A tryptophan lies on a strand near the end of the target, an outer membrane protein beta-barrel domain-containing protein from unclassified bacteria. Its broad ring belongs to a largely hydrophobic face bordered by polar loop residues, and a 71-residue helical minibinder is modelled against that face. All structures and binding effects here are computed, and nothing is measured.

Target sequence: MKRIVLVTLAVALMAGPAFGQGFGVRAGVSIDPDQFHFGGHYDVGAIATNLRLVPNIEIGLGNDITLICLNGDLLYDFPDTPWSVGGELGVNIAKYDFPAGYVGDDSDTNIGLSAVGDYRLTLNSGKTLLLEAKLGISDSPDFKFTVGWNF

Starting binder sequence: DDDDDSEDVDLRLFFALLRFARKIARNRSNSEKVRRARGYLAELIRAVDSQEDDEDLAEKIERFEEKLDAL

Structure prediction before any mutation:
């Protein structure tokens, strides 16, 4: 519990002036599995006209499952709007919290595929808040809603 | 400098949106509560997109959180 708060604070502190290019933190909720998730992302920027590559990490915490997602997102930015859509490939590592005395395998790793939709809020500070939805297509959480904060 | 005031509102907004996410997840099977929460979010997004000053935004964030808590 407290280590999760410390990791979030450390990521936020490290995201400040030292990473002033496309770095952000993120947090949100997942459905199936039902989890709270958090993590960070780095917007590499346009790799083609209106296409951005956004590697990101999301750690999901729920009752009996911890999900570690190492993701690569490819997003298309609709011109002159705050909307983006795209796809995500992720390495999804599930860790299971089995009862004491259980000795079987407690993890599983899959390649996940999701559809992504984003809405960017430009703040008075000049920073961006991101509202993001992800829909799991294969081996991913069915739904995520994420709030991101770009520095 | 505007950064100090804007950073406080930024942080408030970030956590208010997280509170919204939790309320939607907890109430996702209740379509009336979901519709009401979406309306509250749309009001907040319009305020941000209209570049309202930080004092007005802070008040709207507080009202948004109050509406979510009453849901």
């Amino acid at each position: 519990m407290k280590r999760i708060v410390l990791v979030t604070l450390a990521v936020a502190l490290m995201a400040g002036p030292a990473f002033g290019q496309g770095f952000g933190v993120r947090a949100g909720v997942s459905i199936d599995p039902d989890q709270f998730h958090f993590g960070g992302h780095y917007d590499v920027g346009a790799i083609a006209t209106n296409l951005r590559l956004v590697p990101n990490i999301e750690i999901g915490l729920g009752n009996d499952i911890t999900l570690i997602c190492l993701n690569g997102d490819l997003l298309y930015d609709f011109p002159d709007t705050p909307w983006s859509v795209g796809g995500e490939l992720g390495v999804n590592i599930a860790k299971y919290d089995f009862p004491a005395g259980y000795v079987g395998d407690d993890s599983d790793t899959n390649i996940g595929l999701s559809a992504v939709g984003d809405y960017r809020l430009t703040l008075n500070s000049g920073k961006t808040l991101l509202l993001e939805a992800k829909l799991g297509i294969s081996d991913s959480p069915d739904f995520k809603f994420t709030v991101g904060w770009n520095f | 400098d505007d950064d100090d005031d804007s950073e406080d509102v930024d942080l408030r907004l970030f956590f208010a949106l997280l509170r919204f996410a939790r309320k939607i997840a907890r109430n996702r099977s209740n379509s009336e509560k979901v519709r009401r929460a979406r309306g509250y979010l749309a009001e907040l997004i319009r305020a941000v997109d209209s570049q309202e000053d930080d004092e007005d935004l802070a008040e709207k964030i507080e009202r948004f959180e109050e509406k979510l808590d009453a849901l």

At the start, the binder's first helix crosses the target's strands, from that tryptophan, Trp149, over Leu129 and Val147 to Val29 and Ile31. Its second helix covers target Tyr119 and Leu121, and the following loop and the beginning of the third helix meet target Asn124. Every change is made in the binder.

## Mutant 1

Ile45Lys/Val48Ala is predicted to diminish binding greatly. In the starting second helix, Ile45 rests on target Tyr119, Leu121 and Leu131, and Val48 also leans on Leu121. The mutant cannot be placed reliably on the target. Adding a charge while trimming a neighbouring side chain probably spoils this hydrophobic patch, though the two effects cannot be separated.

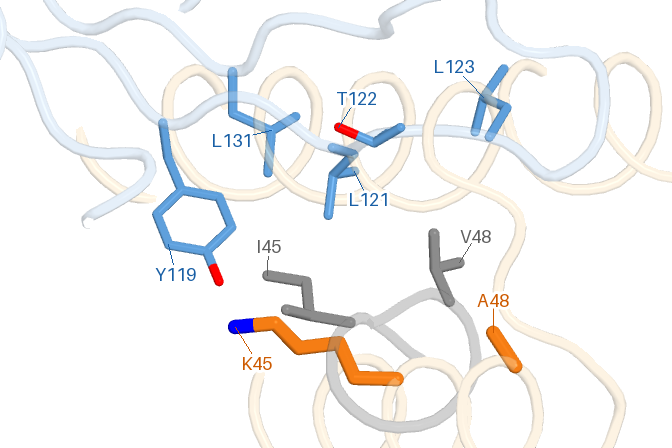
Ile45Lys/Val48Ala is overlaid on the earlier pose near target Tyr119, Leu121 and Leu131, with old side chains gray, new ones orange and target residues blue. Throughout, dashed lines are the polar contacts of just the one model drawn; the text goes by what most predictions agree on, which may be fewer bonds.

## Mutant 2

Leu17Phe/Ala25Val is predicted to boost binding. In the first helix, Phe17 keeps leucine's contacts with target Leu131 and Val147 and also reaches Leu121 and Leu129. Val25 adds target Ile31 to Val29, while binder Ala21 loses its contact with Val29. Both larger side chains plausibly fill space over the strands, but neither can be credited alone. The pair is carried forward in the best design so far.

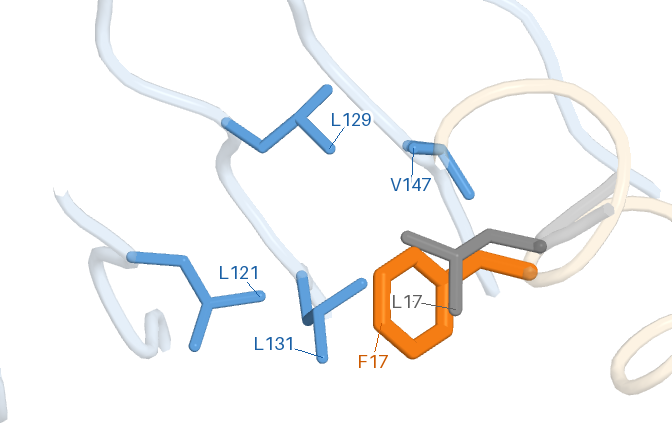
Leu17Phe is shown with target Leu121, Leu129, Leu131 and Val147.

## Mutant 3

With Glu7Phe/Glu32Asp, predicted binding is essentially unchanged. Early in the first helix, Glu7 only grazes target Lys127 in the current model, whereas Phe7 settles against target Trp149 to no evident benefit. Position 32, in the second helix, has no lasting target contact with either acid. Neither change is kept.

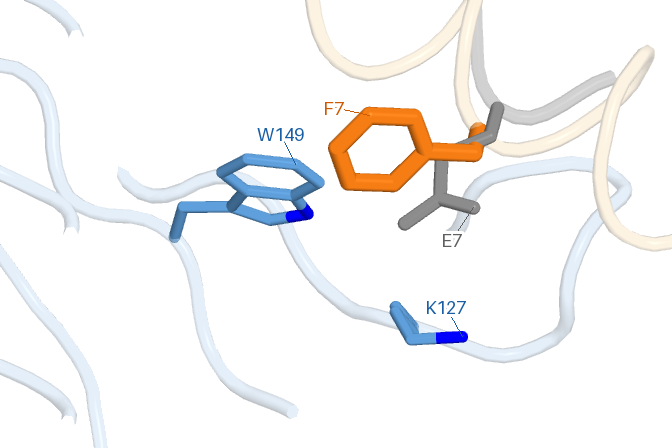
Glu7Phe is shown with target Lys127 and Trp149.

## Mutant 4

Ile45Val/Glu52Gln is predicted to be harmless, but offers no gain and is set aside. Ile45 currently touches target Tyr119 and Leu131; the smaller valine touches Tyr119 and Leu121, keeping the patch hydrophobic. Binder loop residue 52 hydrogen-bonds to target Asn124 through the backbone, which may be why glutamine serves as well as glutamate.

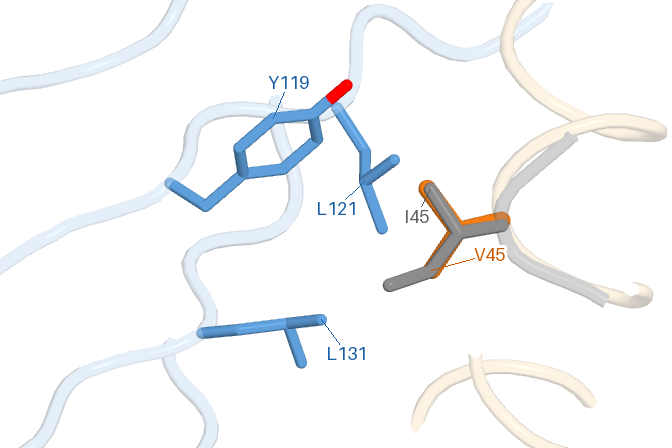
Ile45Val is shown with target Tyr119, Leu121 and Leu131.

## Mutant 5

The Phe14Met/Leu18Arg mutant is expected to be a much weaker binder and is dropped. From the middle of the first helix, Phe14 spans target Ala27, Leu129, Val147, Gly148 and Trp149, with Leu18 alongside on Ala27 and Val147. No dependable pose emerges after the changes. Losing the ring, forcing a charge onto nonpolar strands, or both could be responsible.

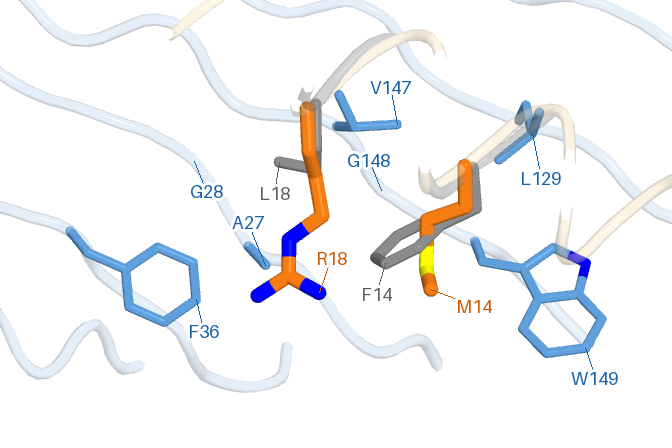
Phe14Met/Leu18Arg is overlaid on the earlier pose near target Ala27, Leu129, Val147 and Trp149.

## Mutant 6

Arg28Lys/Glu52Lys is predicted to destabilize the complex severely, and both loop changes are discarded. Lys28 retains arginine's salt bridge to target Asp34 but loses its packing against Ile31. Lys52 only brushes target Asn124, and the backbone hydrogen bond passes to binder Gln51. Binder Ala21 also regains target Val29. The lost packing or the charge reversal may matter, but these modest shifts do not explain so large an effect.

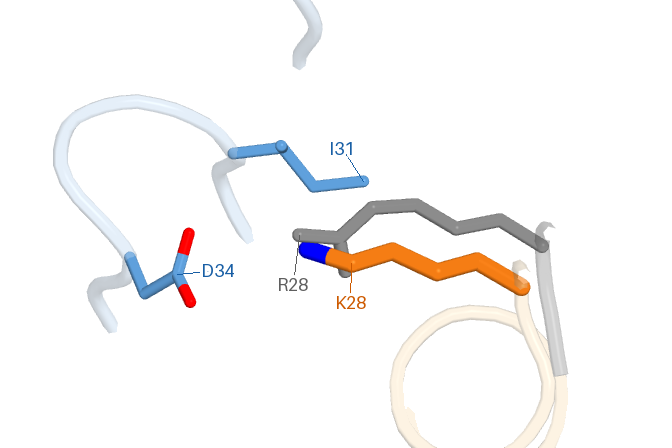
Arg28Lys is shown with target Ile31 and Asp34.

## Mutant 7

With Leu11Ala/Ala21Gly, predicted binding is improved. Both changes shrink first-helix side chains. Ala11 still meets target Trp149, as leucine does, while Gly21 trades alanine's packing on target Phe145 for glancing contact with Val29 and Phe145. The contacts do not explain the gain, and glycine usually costs helix stability; perhaps less bulk lets the helix seat more comfortably. This mutant becomes the best design so far.

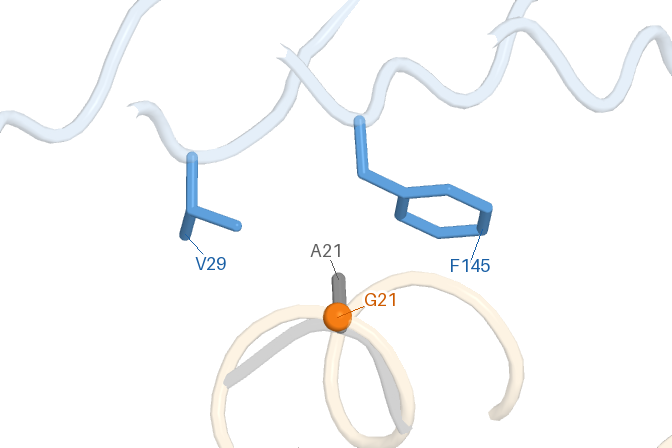
Ala21Gly is shown with target Val29 and Phe145.

## Mutant 8

Leu18Val/Gln51Arg leaves predicted binding about the same and is not adopted. Leu18 now lies over target Ala27 and Gly28, and valine covers Ala27 and Val147 instead, apparently an even hydrophobic exchange. In the binder's loop, Gln51 skims target Asn124, and the longer arginine adds only faint contact with Thr122 and Leu123.

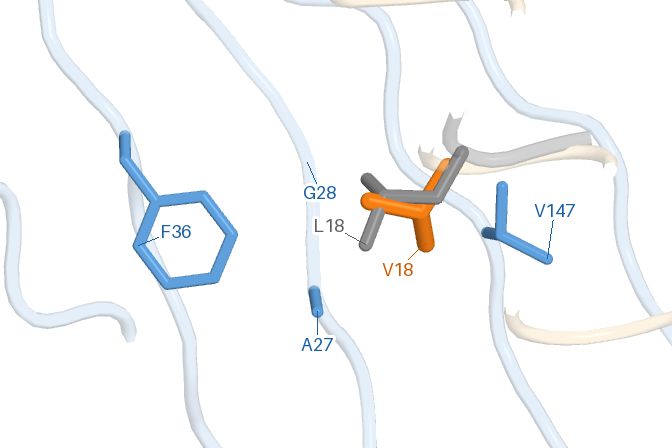
Leu18Val is shown with target Ala27, Gly28, Phe36 and Val147.

## Mutant 9

Phe20Met/Ile45Lys is predicted to be harmful, so neither change is kept. In the first helix, Met20 takes over phenylalanine's contact with target Phe145. Lys45 lies along target Tyr119, Leu121 and Leu131, as isoleucine does, and binder Ser6 loses target Ser125. With the partners so similar, the cost may lie in their chemistry: an aromatic pairing disappears and a charge arrives beside leucines.

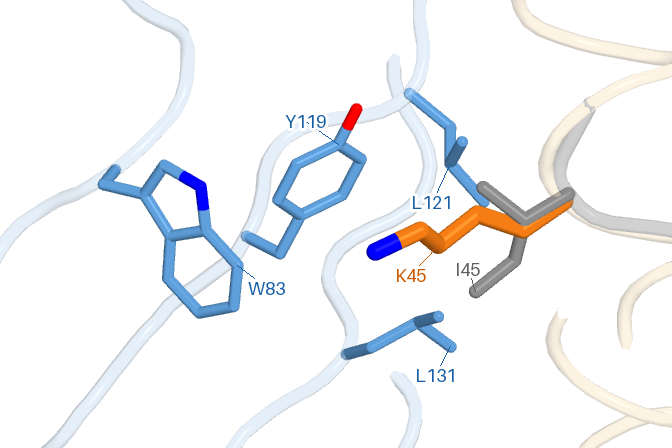
Ile45Lys is shown near target Tyr119, Leu121 and Leu131, with the old binder overlaid on the new pose.

## Mutant 10

For Leu18Val/Glu66Arg, predicted binding is effectively unchanged. Val18 again keeps target Ala27 and exchanges Gly28 for Val147, while position 66 in the third helix stays off the interface with either charge. Elsewhere, binder Arg22 gains target Val29 and binder Ile45 loses target Leu121. Valine again appears adequate at 18, but the best design so far stands.

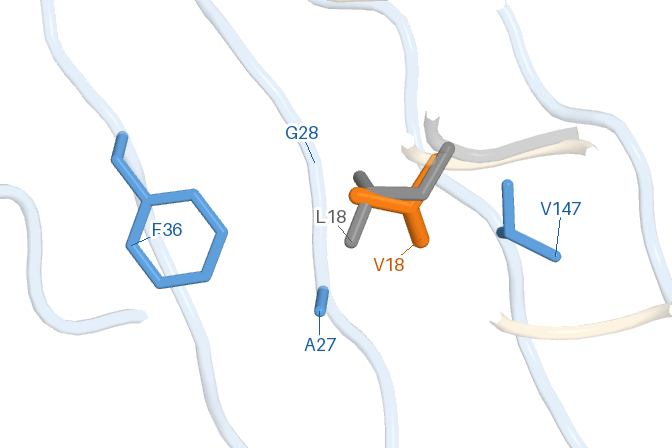
Leu18Val appears beside target Ala27, Gly28, Phe36 and Val147.

## Mutant 11

Glu7Phe/Arg22Ala is predicted to be neutral and is not carried forward. Here Glu7 has a salt bridge to target Lys127, which Phe7 gives up for packing against Trp149; the two interactions may roughly offset each other. First-helix position 22 hardly reaches target Val29 with either side chain, and binder Phe14 loses target Ala27.

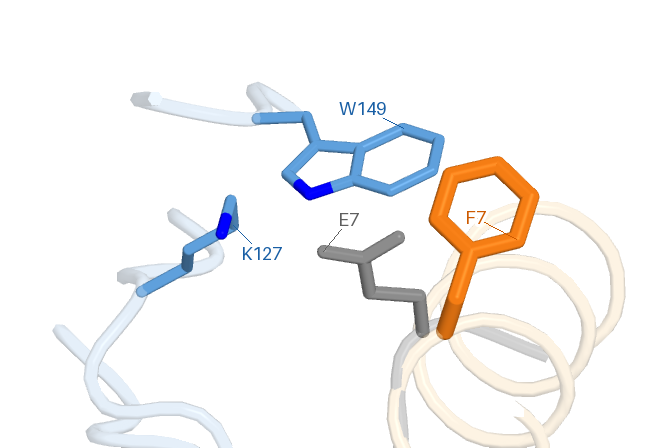
Glu7Phe appears beside target Lys127 and Trp149.

## Mutant 12

The Asp10Thr/Ile45Met mutant is expected to bind about as well as the best design so far, which stays in place. In the first helix, Thr10 keeps target Leu123 and Trp149 but replaces aspartate's hydrogen bond to Ser125 with packing on Leu129. Met45 covers the same patch as isoleucine.

Elsewhere, binder Leu13 and Val48 gain target Leu123, and binder Phe14 gains target Gly148. Binder Ser6 and Asp54 let go of target Ser125 and Asn124, respectively. Extra packing seems to balance the lost polar contacts.

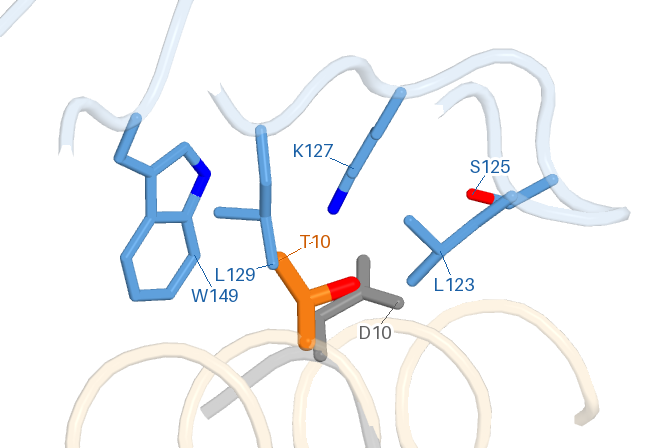
Asp10Thr is shown with target Leu123, Ser125, Leu129 and Trp149.

## Mutant 13

Arg19His/Arg22Ala is predicted to be harmless, with no gain to carry forward. Position 19 has no persistent target contact before or after, and position 22 remains at the fringe of target Val29. Binder Ser6 slips off target Ser125. These first-helix arginines appear to contribute little to the interface.

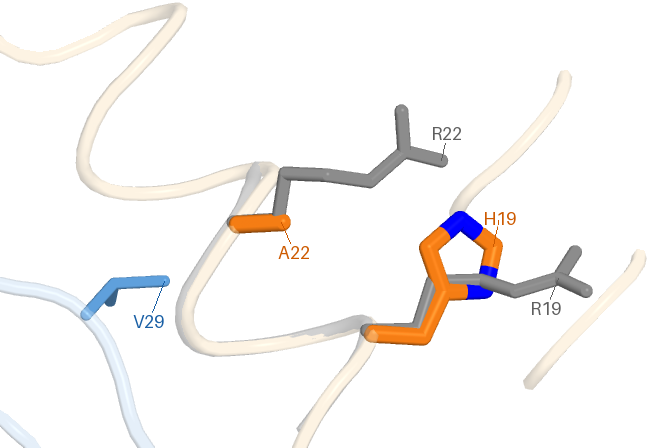
Arg19His/Arg22Ala is shown with target Val29.

## Mutant 14

Ser29Gly/Asp53Ser has no appreciable effect on predicted binding and is set aside. Both positions lie in binder loops. Residue 29 does not steadily engage the target in either form, and residue 53 only grazes target Asn124 as aspartate or serine, so there is probably little to lose.

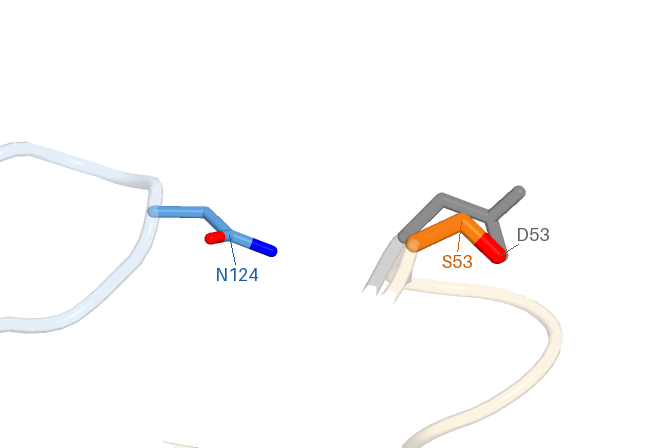
Asp53Ser is shown near target Asn124, with the old binder overlaid on the new pose.

## Mutant 15

With Asp10Lys/Asp49His, predicted binding is about the same, and neither change is kept. Lys10 loses the hydrogen bond to target Ser125 but keeps Leu123 and Trp149, adds Lys127 and Leu129, and hydrogen-bonds to the target backbone at Thr128 and Asn150. In the second helix, His49 preserves aspartate's hydrogen bond to target Tyr119.

Binder Ser6 moves from target Ser125 to Lys127, against which binder Glu7 now packs too. Binder Phe14 and Ile45 lose target Ala27 and Leu121, respectively. The gains and losses appear to cancel.

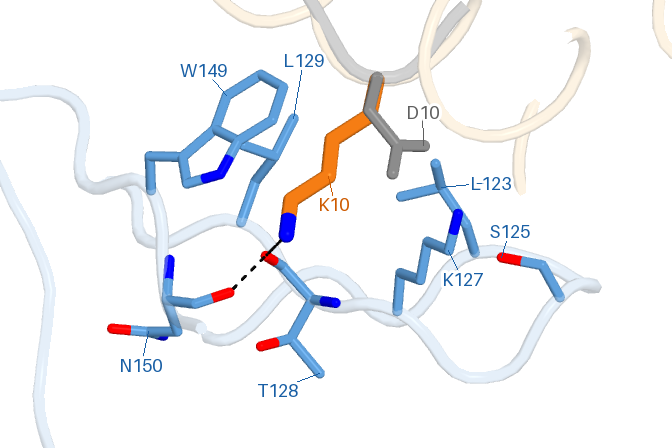
Asp10Lys is shown with target Leu123, Ser125, Lys127, Thr128, Leu129, Trp149 and Asn150.

## Mutant 16

Phe14Gln/Glu52Phe is predicted to diminish binding sharply and is discarded. Before the changes, Phe14 sits among target Ala27, Leu129, Val147 and Trp149, and Glu52 makes its backbone hydrogen bond with target Asn124. Afterwards, the binder's placement is uncertain. A polar amide seems a poor substitute for a ring on this hydrophobic surface, although the loop change may contribute.

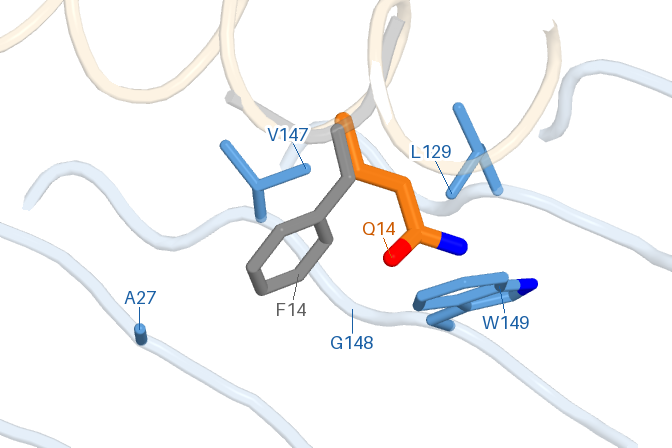
Phe14Gln is overlaid on the earlier pose near target Ala27, Leu129, Val147 and Trp149.

## Mutant 17

With Phe14Leu/Leu57Met, predicted binding is reduced. Leu14 holds target Val147 but lacks phenylalanine's reach to Ala27, Leu129 and Trp149. Binder Ala11 also loses Trp149, and binder Glu7 loses its salt bridge to target Lys127. In the third helix, Met57 gives up only a faint touch on target Asn124. The missing ring is therefore the likelier cause, though it is not tested alone. Both changes are dropped.

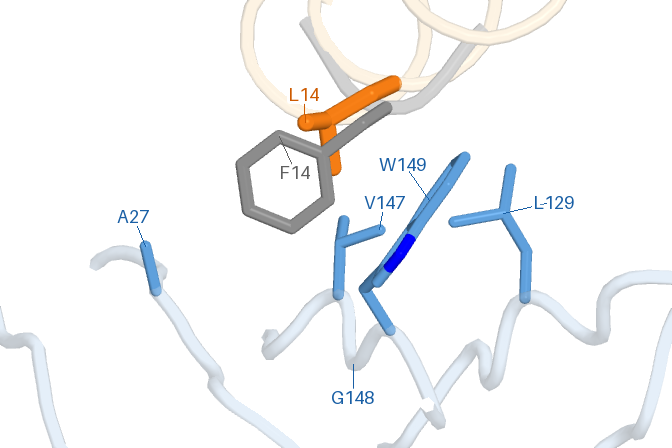
Phe14Leu is shown with target Ala27, Leu129, Val147 and Trp149.

## Mutant 18

Arg22Lys/Asp54Gly is predicted to destabilize the complex and is not kept. Lys22, like arginine, scarcely meets target Val29. Gly54 removes the hydrogen bond to target Asn124, while binder Ser6 and Phe14 lose target Ser125 and Ala27, respectively. That hydrogen bond also vanishes in mutant 12 without a net penalty, so the lack of compensating packing, or glycine loosening the start of the third helix, may matter here.

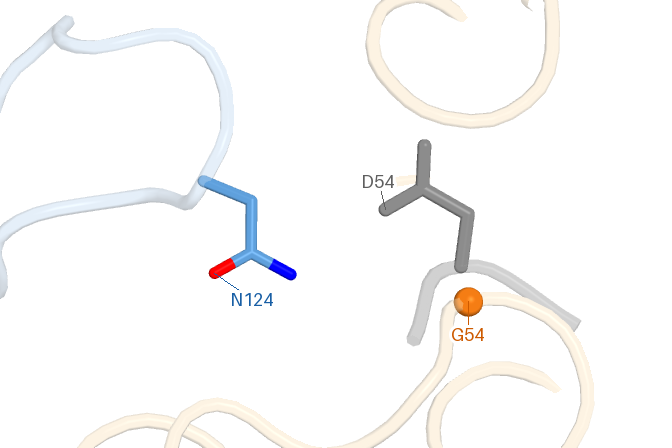
Asp54Gly is shown with target Asn124.

## Mutant 19

Ala11Val/Arg22Phe is predicted to be neither helpful nor harmful. Val11 rests against target Trp149 just as alanine does. Phe22 turns arginine's marginal contact into packing on target Val29 and Phe36, yet this added coverage brings no clear advantage, and the changes are not adopted.

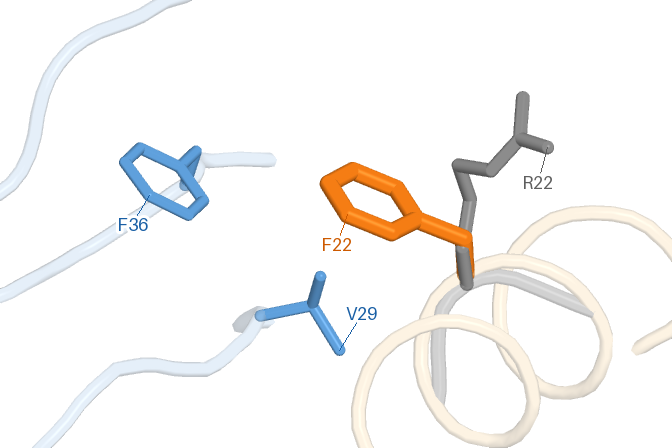
Arg22Phe is shown with target Val29 and Phe36.

## The resulting design

The best design overall is mutant 7, which carries Leu11Ala/Leu17Phe/Ala21Gly/Ala25Val and is expected to be a much stronger binder than the starting design.

Final binder sequence: DDDDDSEDVDARLFFAFLRFGRKIVRNRSNSEKVRRARGYLAELIRAVDSQEDDEDLAEKIERFEEKLDAL

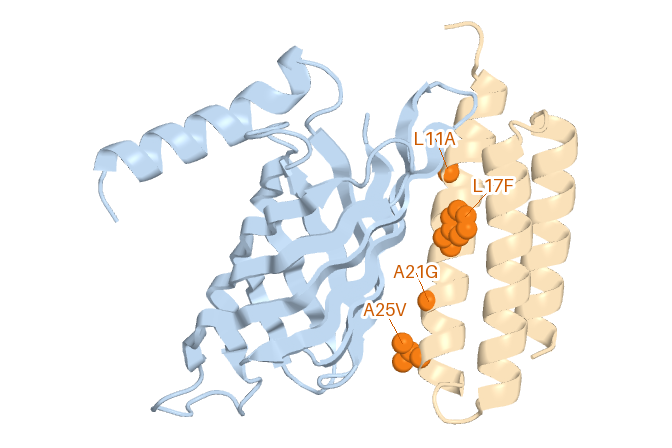
The whole final complex is shown with the target pale blue, the binder pale orange and the side chains that differ from the start as orange spheres.

## What this target wants from a binder

The predictions favor a helix that lays aromatic side chains across the hydrophobic strands. Binder Phe14 spans target Ala27, Leu129, Val147 and Trp149; Phe17 covers target Leu121, Leu129, Leu131 and Val147; and Phe20 meets target Phe145. Around these rings, the favored binder has leucine or valine at 18, valine at 25 and small residues at 11 and 21. Its second helix offers isoleucine, valine or methionine at 45, with Val48 alongside. These preferences are inferred from paired changes.

At the polar rim, the predictions favor keeping binder Arg28 against target Ile31 and Asp34, a hydrogen-bonding residue at 49 for target Tyr119, and glutamate or glutamine at 52 together with Asp54 near target Asn124. Binder positions 7, 10 and 22 accept quite different side chains, but new contacts there bring no predicted gain.

The models argue against replacing the ring at binder position 14, even with another hydrophobic residue, and against putting a positive charge at 18 or 45, over the nonpolar strands. They also disfavor the lysine pair at 28 and 52 and suggest caution with glycine at 54.